The target is an RNA polymerase alpha subunit C-terminal domain-containing protein from Nitrosomonadales.

Target sequence: MHESIDPFVKLTPRTLRLLHEEGLTTVEKVVEVYRRNELFSIRNFGTKSLREIDTWFPVKPAKSQIALSIINDR

Starting minibinder: MSIENMTVEEFLEMLKSIAREAELLDSPEALRATKNYLRSAVKRYKRVRKERGMPLDEESRRAIANLAMNIYRAILDRIDDDDEEDEDD

Predicted complex (target, then binder):
């Protein structure tokens, strides 16, 4: 199934390789790491690779973006 | 040894100490080493907790991840100009 926007297609070959070396071989796994704010755990992931993830992946962990309505931030 | 026996609070304080030490560093090489140590330290702490039958609960994991990620981004901002170009592989 080809979704019109596959974030893996947007990443540079270097960033894809870094993700694969960490075992993050599916969009789901990358989204999970991103939501958990654990991108720091990926070896050699620098500002450029972080920017790629921030740009193309649909979820940003900053500030628990959801959910200002039903969040449990207290 | 020291990491193996830390409480979550102590480990968080160690991460804060790493951040303060990094503020004193001015070489990209030293900053990269600090970044790599940060990553390794968190991985090791998670592993030790699991080995002791006391895996991090969600609140602790989130606190550690949030702090580590903030430190990581702060370090990268200081060396970004030097090594975003071409990574060997």
């Amino acid at each position: 199934m080809h979704e019109s926007i596959d974030p893996f297609v947007k990443l540079t070959p270097r960033t894809l390789r870094l993700l694969h070396e960490e075992g993050l071989t599916t969009v789901e796994k990358v989204v999970e790491v991103y939501r958990r704010n654990e991108l720091f755990s990926i070896r050699n992931f620098g500002t450029k690779s972080l920017r790629e993830i921030d740009t193309w992946f649909p979820v940003k962990p900053a500030k628990s973006q959801i959910a200002l309505s039903i969040i449990n931030d207290r | 040894m020291s990491i193996e026996n830390m409480t979550v609070e102590e480990f968080l304080e160690m991460l804060k100490s790493i951040a303060r030490e990094a503020e004193l560093l001015d070489s990209p090489e030293a900053l990269r080493a600090t970044k790599n140590y940060l990553r390794s330290a968190v991985k090791r702490y998670k592993r030790v907790r699991k080995e002791r039958g006391m895996p991090l609960d969600e609140e602790s994991r989130r606190a550690i991840a949030n702090l580590a990620m903030n430190i990581y981004r702060a370090i990268l901002d200081r060396i970004d100009d030097d090594d975003e170009e071409d990574e060997d592989d």

All structures and binding changes described here were predicted by computation, and none was confirmed by measurement.

Trial 1 made R39L and V42I in the binder's second helix, and predicted binding was far weaker. R39 had rested against the target's S41, close to the like-charged R43, while V42 lay on the target's F40. The variant could not be placed reliably, so any benefit from removing the repulsion could not be seen. The starting design remained the baseline.

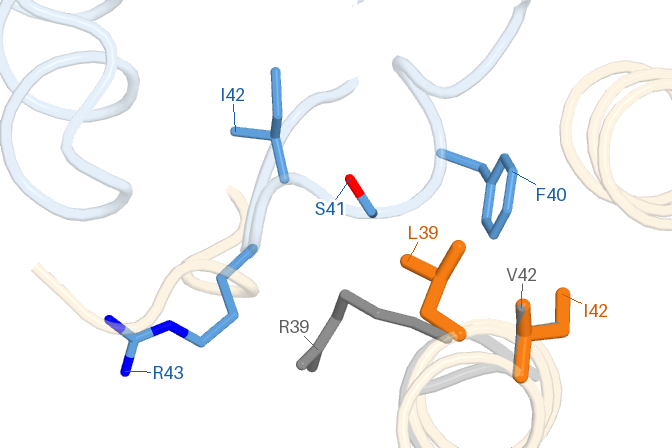
R39L and V42I near target F40, S41 and R43, with old side chains in gray, new ones in orange and target residues in blue. Throughout, dashed lines are the polar contacts of just the one model drawn; a bond that most other predictions lack is treated as absent in the text.

Trial 2 paired A65S in the third helix with D80F in the tail, leaving predicted affinity about the same. The binder shifted, and the serine hydroxyl bonded to the target's E38, which alanine had only grazed. F80 lost the aspartate's faint contact with the target's T47 and R51. With no net gain, neither edit was kept.

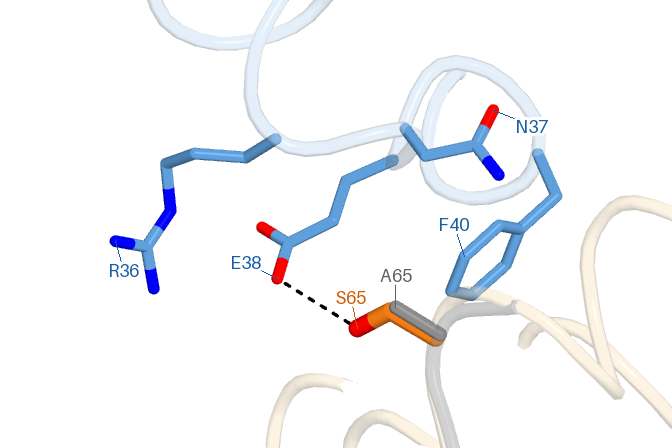
A65S beside target R36, N37, E38 and F40.

In trial 3, the tail edits E84Y and E87Q were expected to hurt. Neither glutamate had held a steady contact. Y84 now lay against the target's T47 and R51, and Q87 hydrogen-bonded to its R14, F40, N44 and F45. These contacts came with a different binding pose, however, so they were not simply additions to the old interface. The baseline stood.

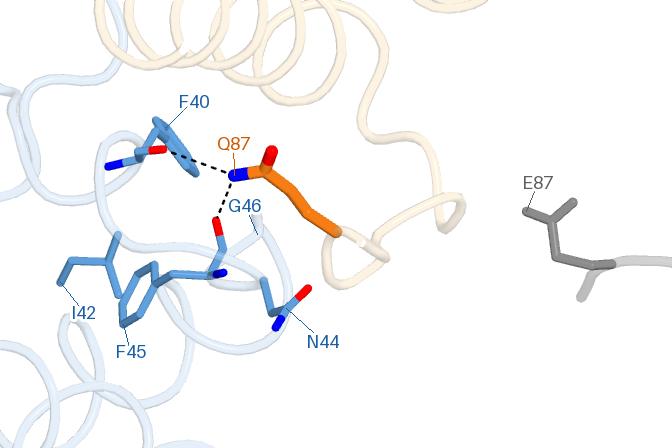
E87Q with target F40, N44 and F45.

Trial 4 tried E58F and M in place of E84 (E84M), and predicted affinity fell sharply. E58, in the third helix, had only brushed the target's R36, and E84 had no lasting partner. No dependable complex emerged, and the edits were dropped. Losing two acidic groups near a largely basic surface may have mattered, but the old contacts do not explain so large a fall.

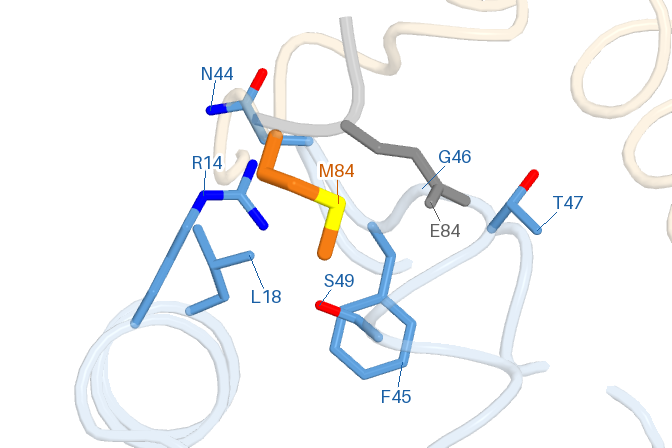
E84M near target R14, N44, F45 and T47.

Trial 5 combined R61K and A68G in the third helix, giving much weaker predicted binding. R61 had formed a salt bridge with the target's E38 and, despite their shared charge, lain along its R36 and bonded to that residue's backbone. A68 had touched the target's F40. Lysine offers fewer hydrogen bonds than arginine, while glycine removes a methyl group and loosens helices, so either could be responsible. The variant's position was uncertain, and it was discarded.

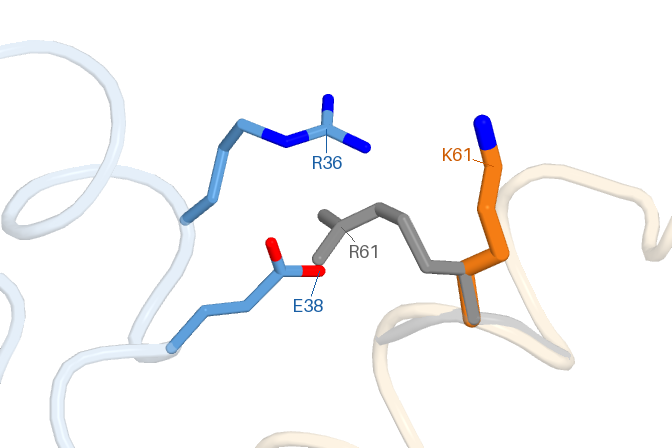
R61K beside target R36 and E38.

With A68M and L76H, trial 6 was expected to hurt badly. Methionine added bulk where alanine met the target's F40, and histidine put a polar ring where L76, further along the same helix, had fitted against the target's G46, T47 and L50. Crowding or poorer nonpolar contact is plausible, though there was no trustworthy model to check. Neither edit stayed.

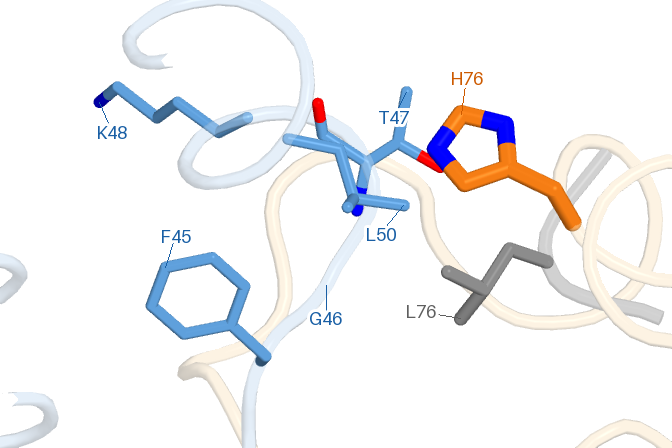
L76H near target G46, T47 and L50.

Trial 7 introduced E23D in the first helix and A74R in the third, and predicted binding was stronger. Neither position had made steady contact before, and D23 still made none. The binder shifted, and its new arginine lay against the target's I71 and hydrogen-bonded to its backbone. That longer reach may have outweighed a new approach between the binder's K46 and the target's R36, both positive. The pair became the baseline.

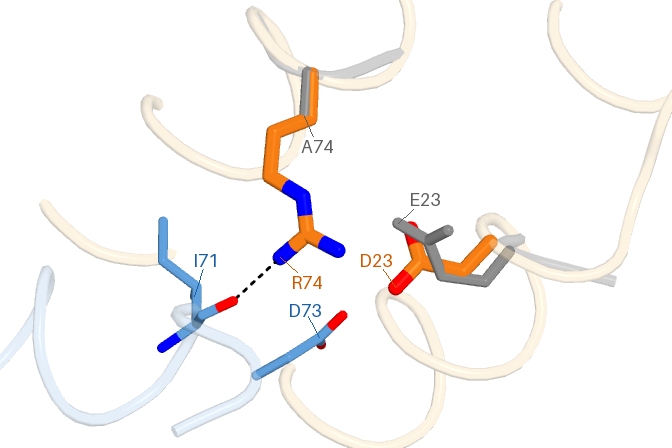
A74R and E23D with target I71 and D73.

For trial 8, A19L and Y72F raised predicted affinity. Alanine had made no steady contact from the first helix, whereas leucine reached the target's I71 and R74. Along that helix, L12 gained contact with the target's I70, K16 paired with its D73, and D23 paired with its R74. F72 stayed on the target's F40 but lost the tyrosine's contact with L50 and hydrogen bond to the F45 backbone. Engaging the first helix probably outweighed those losses, and both edits were carried forward.

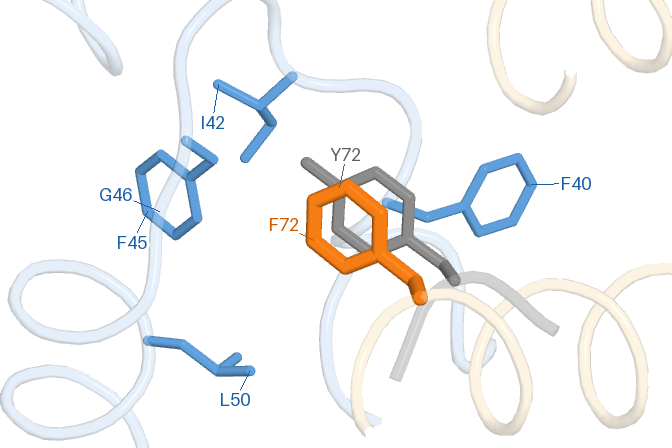
Y72F among target F40, F45 and L50.

Trial 9 made K46R in the second helix and R62Q in the third, which together were expected to help. R46 kept the lysine's salt bridge to the target's E38, while Q62 drew back from the target's A62, K63 and S64. Arginine may grip the carboxylate better, and glutamine removed a positive charge beside K63, but the contacts did not settle the cause. This became the baseline.

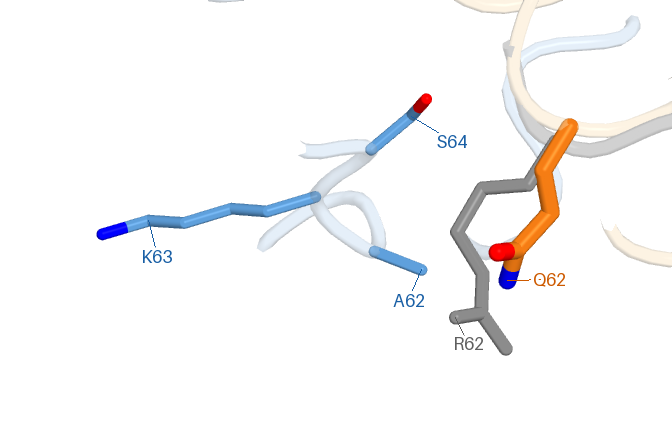
R62Q beside target A62, K63 and S64.

Trial 10 tested R46M and E59S, and predicted binding was far weaker. Uncharged methionine gave up the bridge to the target's E38, and the short serine in the third helix hardly reached the target's I66, where E59 had rested. The binder also lost contacts with the target's I70 and N37. The salt bridge looked valuable, though its effect was not isolated, and the baseline was unchanged.

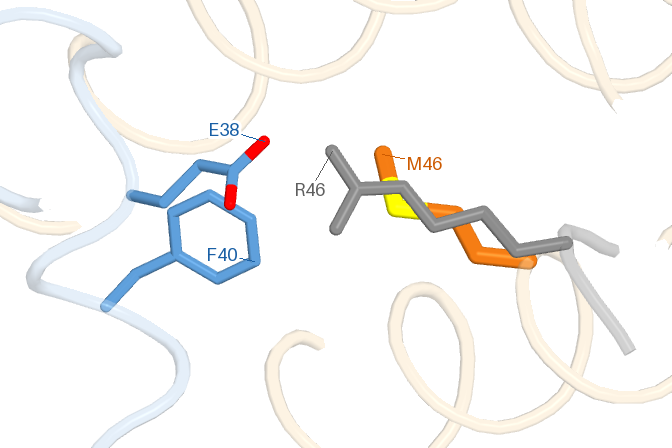
R46M near target E38 and F40.

In trial 11, K43E and E85S lowered predicted affinity. Position 43, in the second helix, went from no steady contact to skimming the target's S41. In the tail, serine lost the salt bridge E85 had made with the target's R14. That loss, along with reduced first-helix contact on the target's I70 and R74, may explain the result. Both edits were set aside.

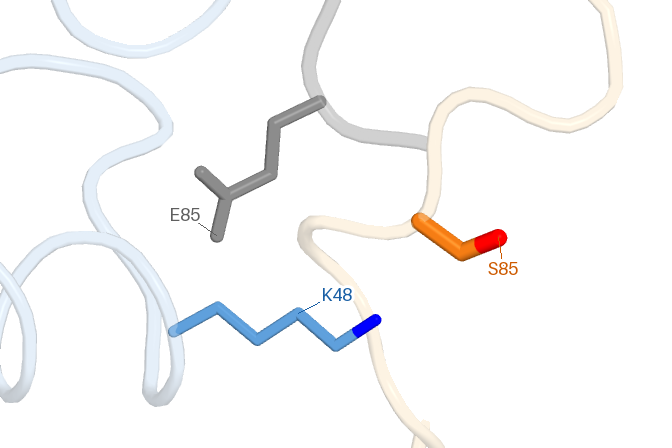
E85S with target K48.

Trial 12 brought back V42I alongside R61E, and was expected to hurt severely. Isoleucine still touched the target's F40. Position 61, though, lost its contacts with the target's R36 and turned a salt bridge with E38 into a meeting of two negative charges. The reversal was the likelier cause, although V42I had now appeared in two poor variants. Neither was adopted.

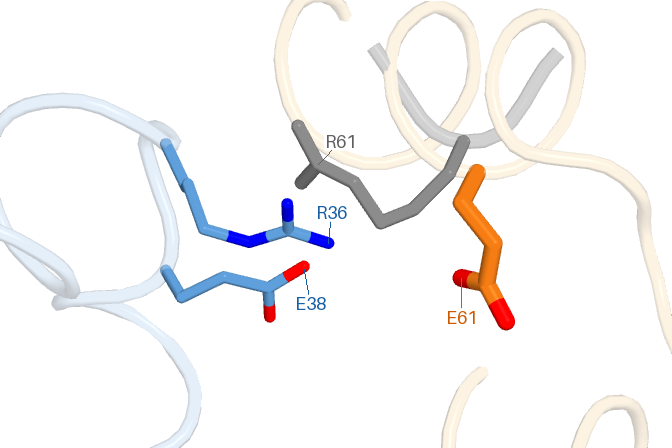
R61E beside target R36 and E38.

Trial 13 changed the third helix with L67F and L76I, and predicted affinity was much lower. F67 kept the target's I70 and I71 and added A67, while I76 retained the leucine's contacts with the target's G46, T47 and L50. The losses came elsewhere, as binder L12, L19 and E59 let go of the target's I70, R74 and I66, respectively. A bulky ring or a beta-branched side chain may have disturbed the seating of the helices. Both leucines stayed.

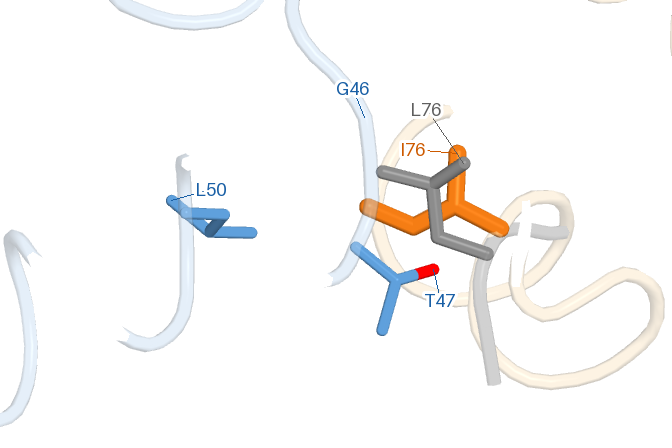
L76I against target G46, T47 and L50.

The tail edits of trial 14, D82A and D86E, weakened predicted binding. D82 had touched the target's K48 and bonded to its backbone, which alanine did not, and position 86 lost a faint contact with the target's R14. Binder D80 gained a salt bridge to the target's R51, but contacts with its I66 and I70 slipped. The trade appeared unfavorable, and the baseline held.

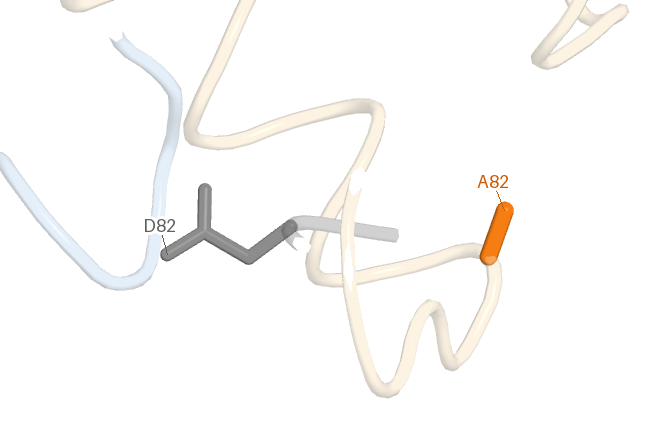
D82A, with no target residue close enough to draw.

Trial 15 combined R44Q and F72Y, and predicted binding was stronger. Position 44, in the second helix, had no steady contact either way. The restored tyrosine kept the target's F40 and recovered the hydrogen bond to the F45 backbone, although binder L76 lost some contact with the target's T47. The hydroxyl is the likelier explanation, suggesting that trial 8 gained in spite of Y72F. Both edits entered the baseline.

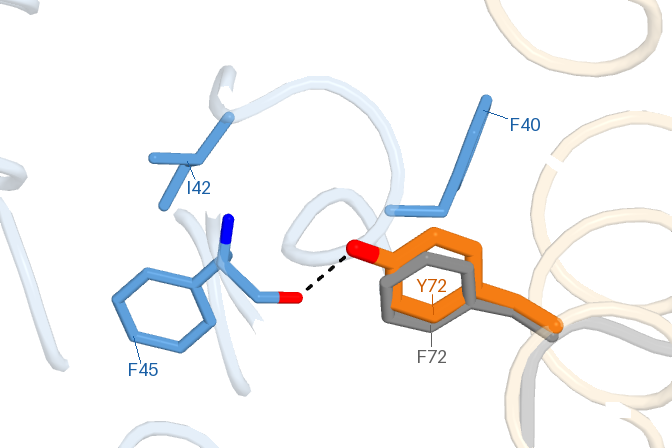
F72Y with target F40, I42 and F45.

In trial 16, V42A and R73K cut predicted affinity steeply. Alanine still touched the target's F40, but K73 lost both the salt bridge to the target's D54 and the contact with L50 that arginine had made from the third helix. The first helix also lost its hold on the target's I70 and D73. Charge alone seemed insufficient at position 73, though V42A may have contributed. The edits were not kept.

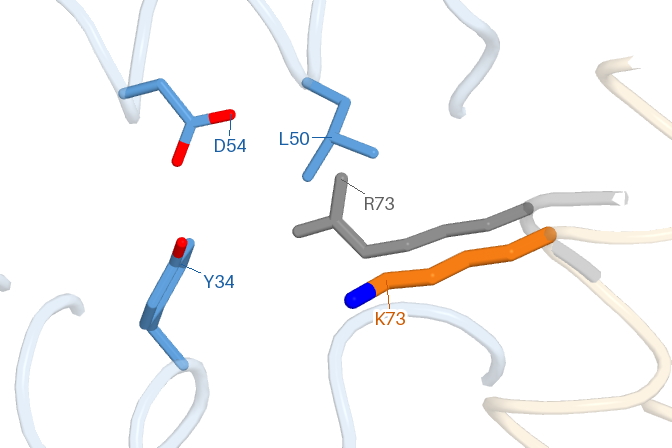
R73K near target Y34, L50 and D54.

Trial 17 made A68L and D86V, and predicted binding was much weaker. Position 86 had no steady partner before or after. L68 still met the target's F40, but binder Y72 lost its bond to the target's F45 and R39 left the target's S41. The larger side chain may have pushed the surfaces apart. The baseline remained in place.

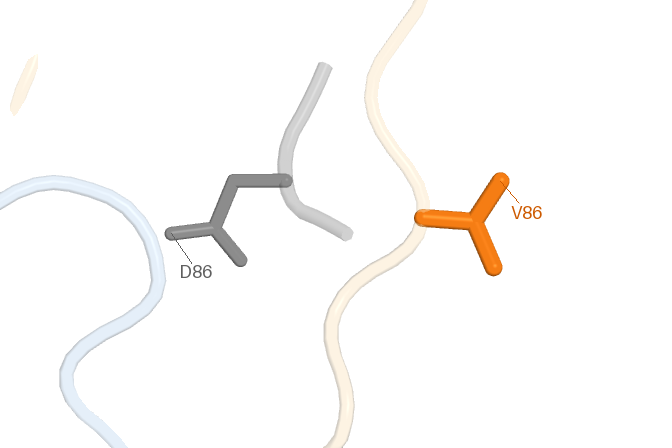
D86V, with no target residue within drawing range.

The best design was that of trial 15, carrying A19L, E23D, R44Q, K46R, R62Q and A74R, with Y72 restored. Its interface was modelled confidently, and its predicted binding was far stronger than the starting design's.

Final sequence: MSIENMTVEEFLEMLKSILREADLLDSPEALRATKNYLRSAVKQYRRVRKERGMPLDEESRQAIANLAMNIYRRILDRIDDDDEEDEDD

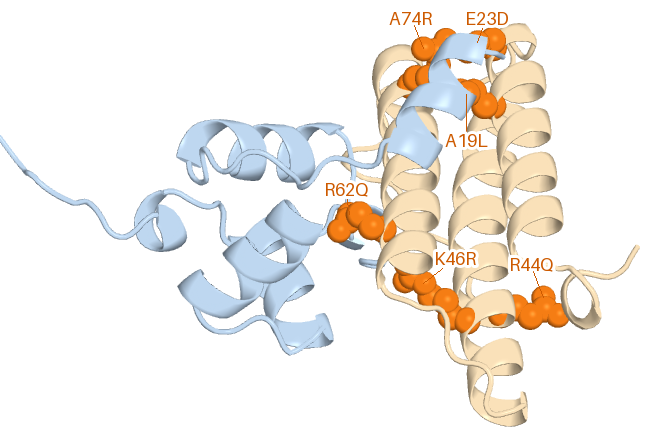
The final complex, with the target pale blue, the binder pale orange and side chains that differ from the start as orange spheres.

The predictions favor a close nonpolar fit around the target's F40, supplied by binder V42, A68, M69 and Y72, with the tyrosine also bonding to the target's F45 backbone and L76 resting on its G46. They favor arginines at binder positions 46 and 61 for the target's E38, and at 73 for its D54. A second patch, the target's I70, I71, D73 and R74, appears to suit nonpolar L12, L19 and L67, bordered by positive K16 and negative D23. Binder R74 is less certain, since it ended up near the target's own R74.

The predictions argue against resizing positions 42 or 68, replacing the leucines at 67 or 76, swapping arginine for lysine at 61 or 73, removing the positive charge facing the target's E38, or stripping acidic residues from the tail. Because every trial changed two residues, these preferences for individual positions remain inferences.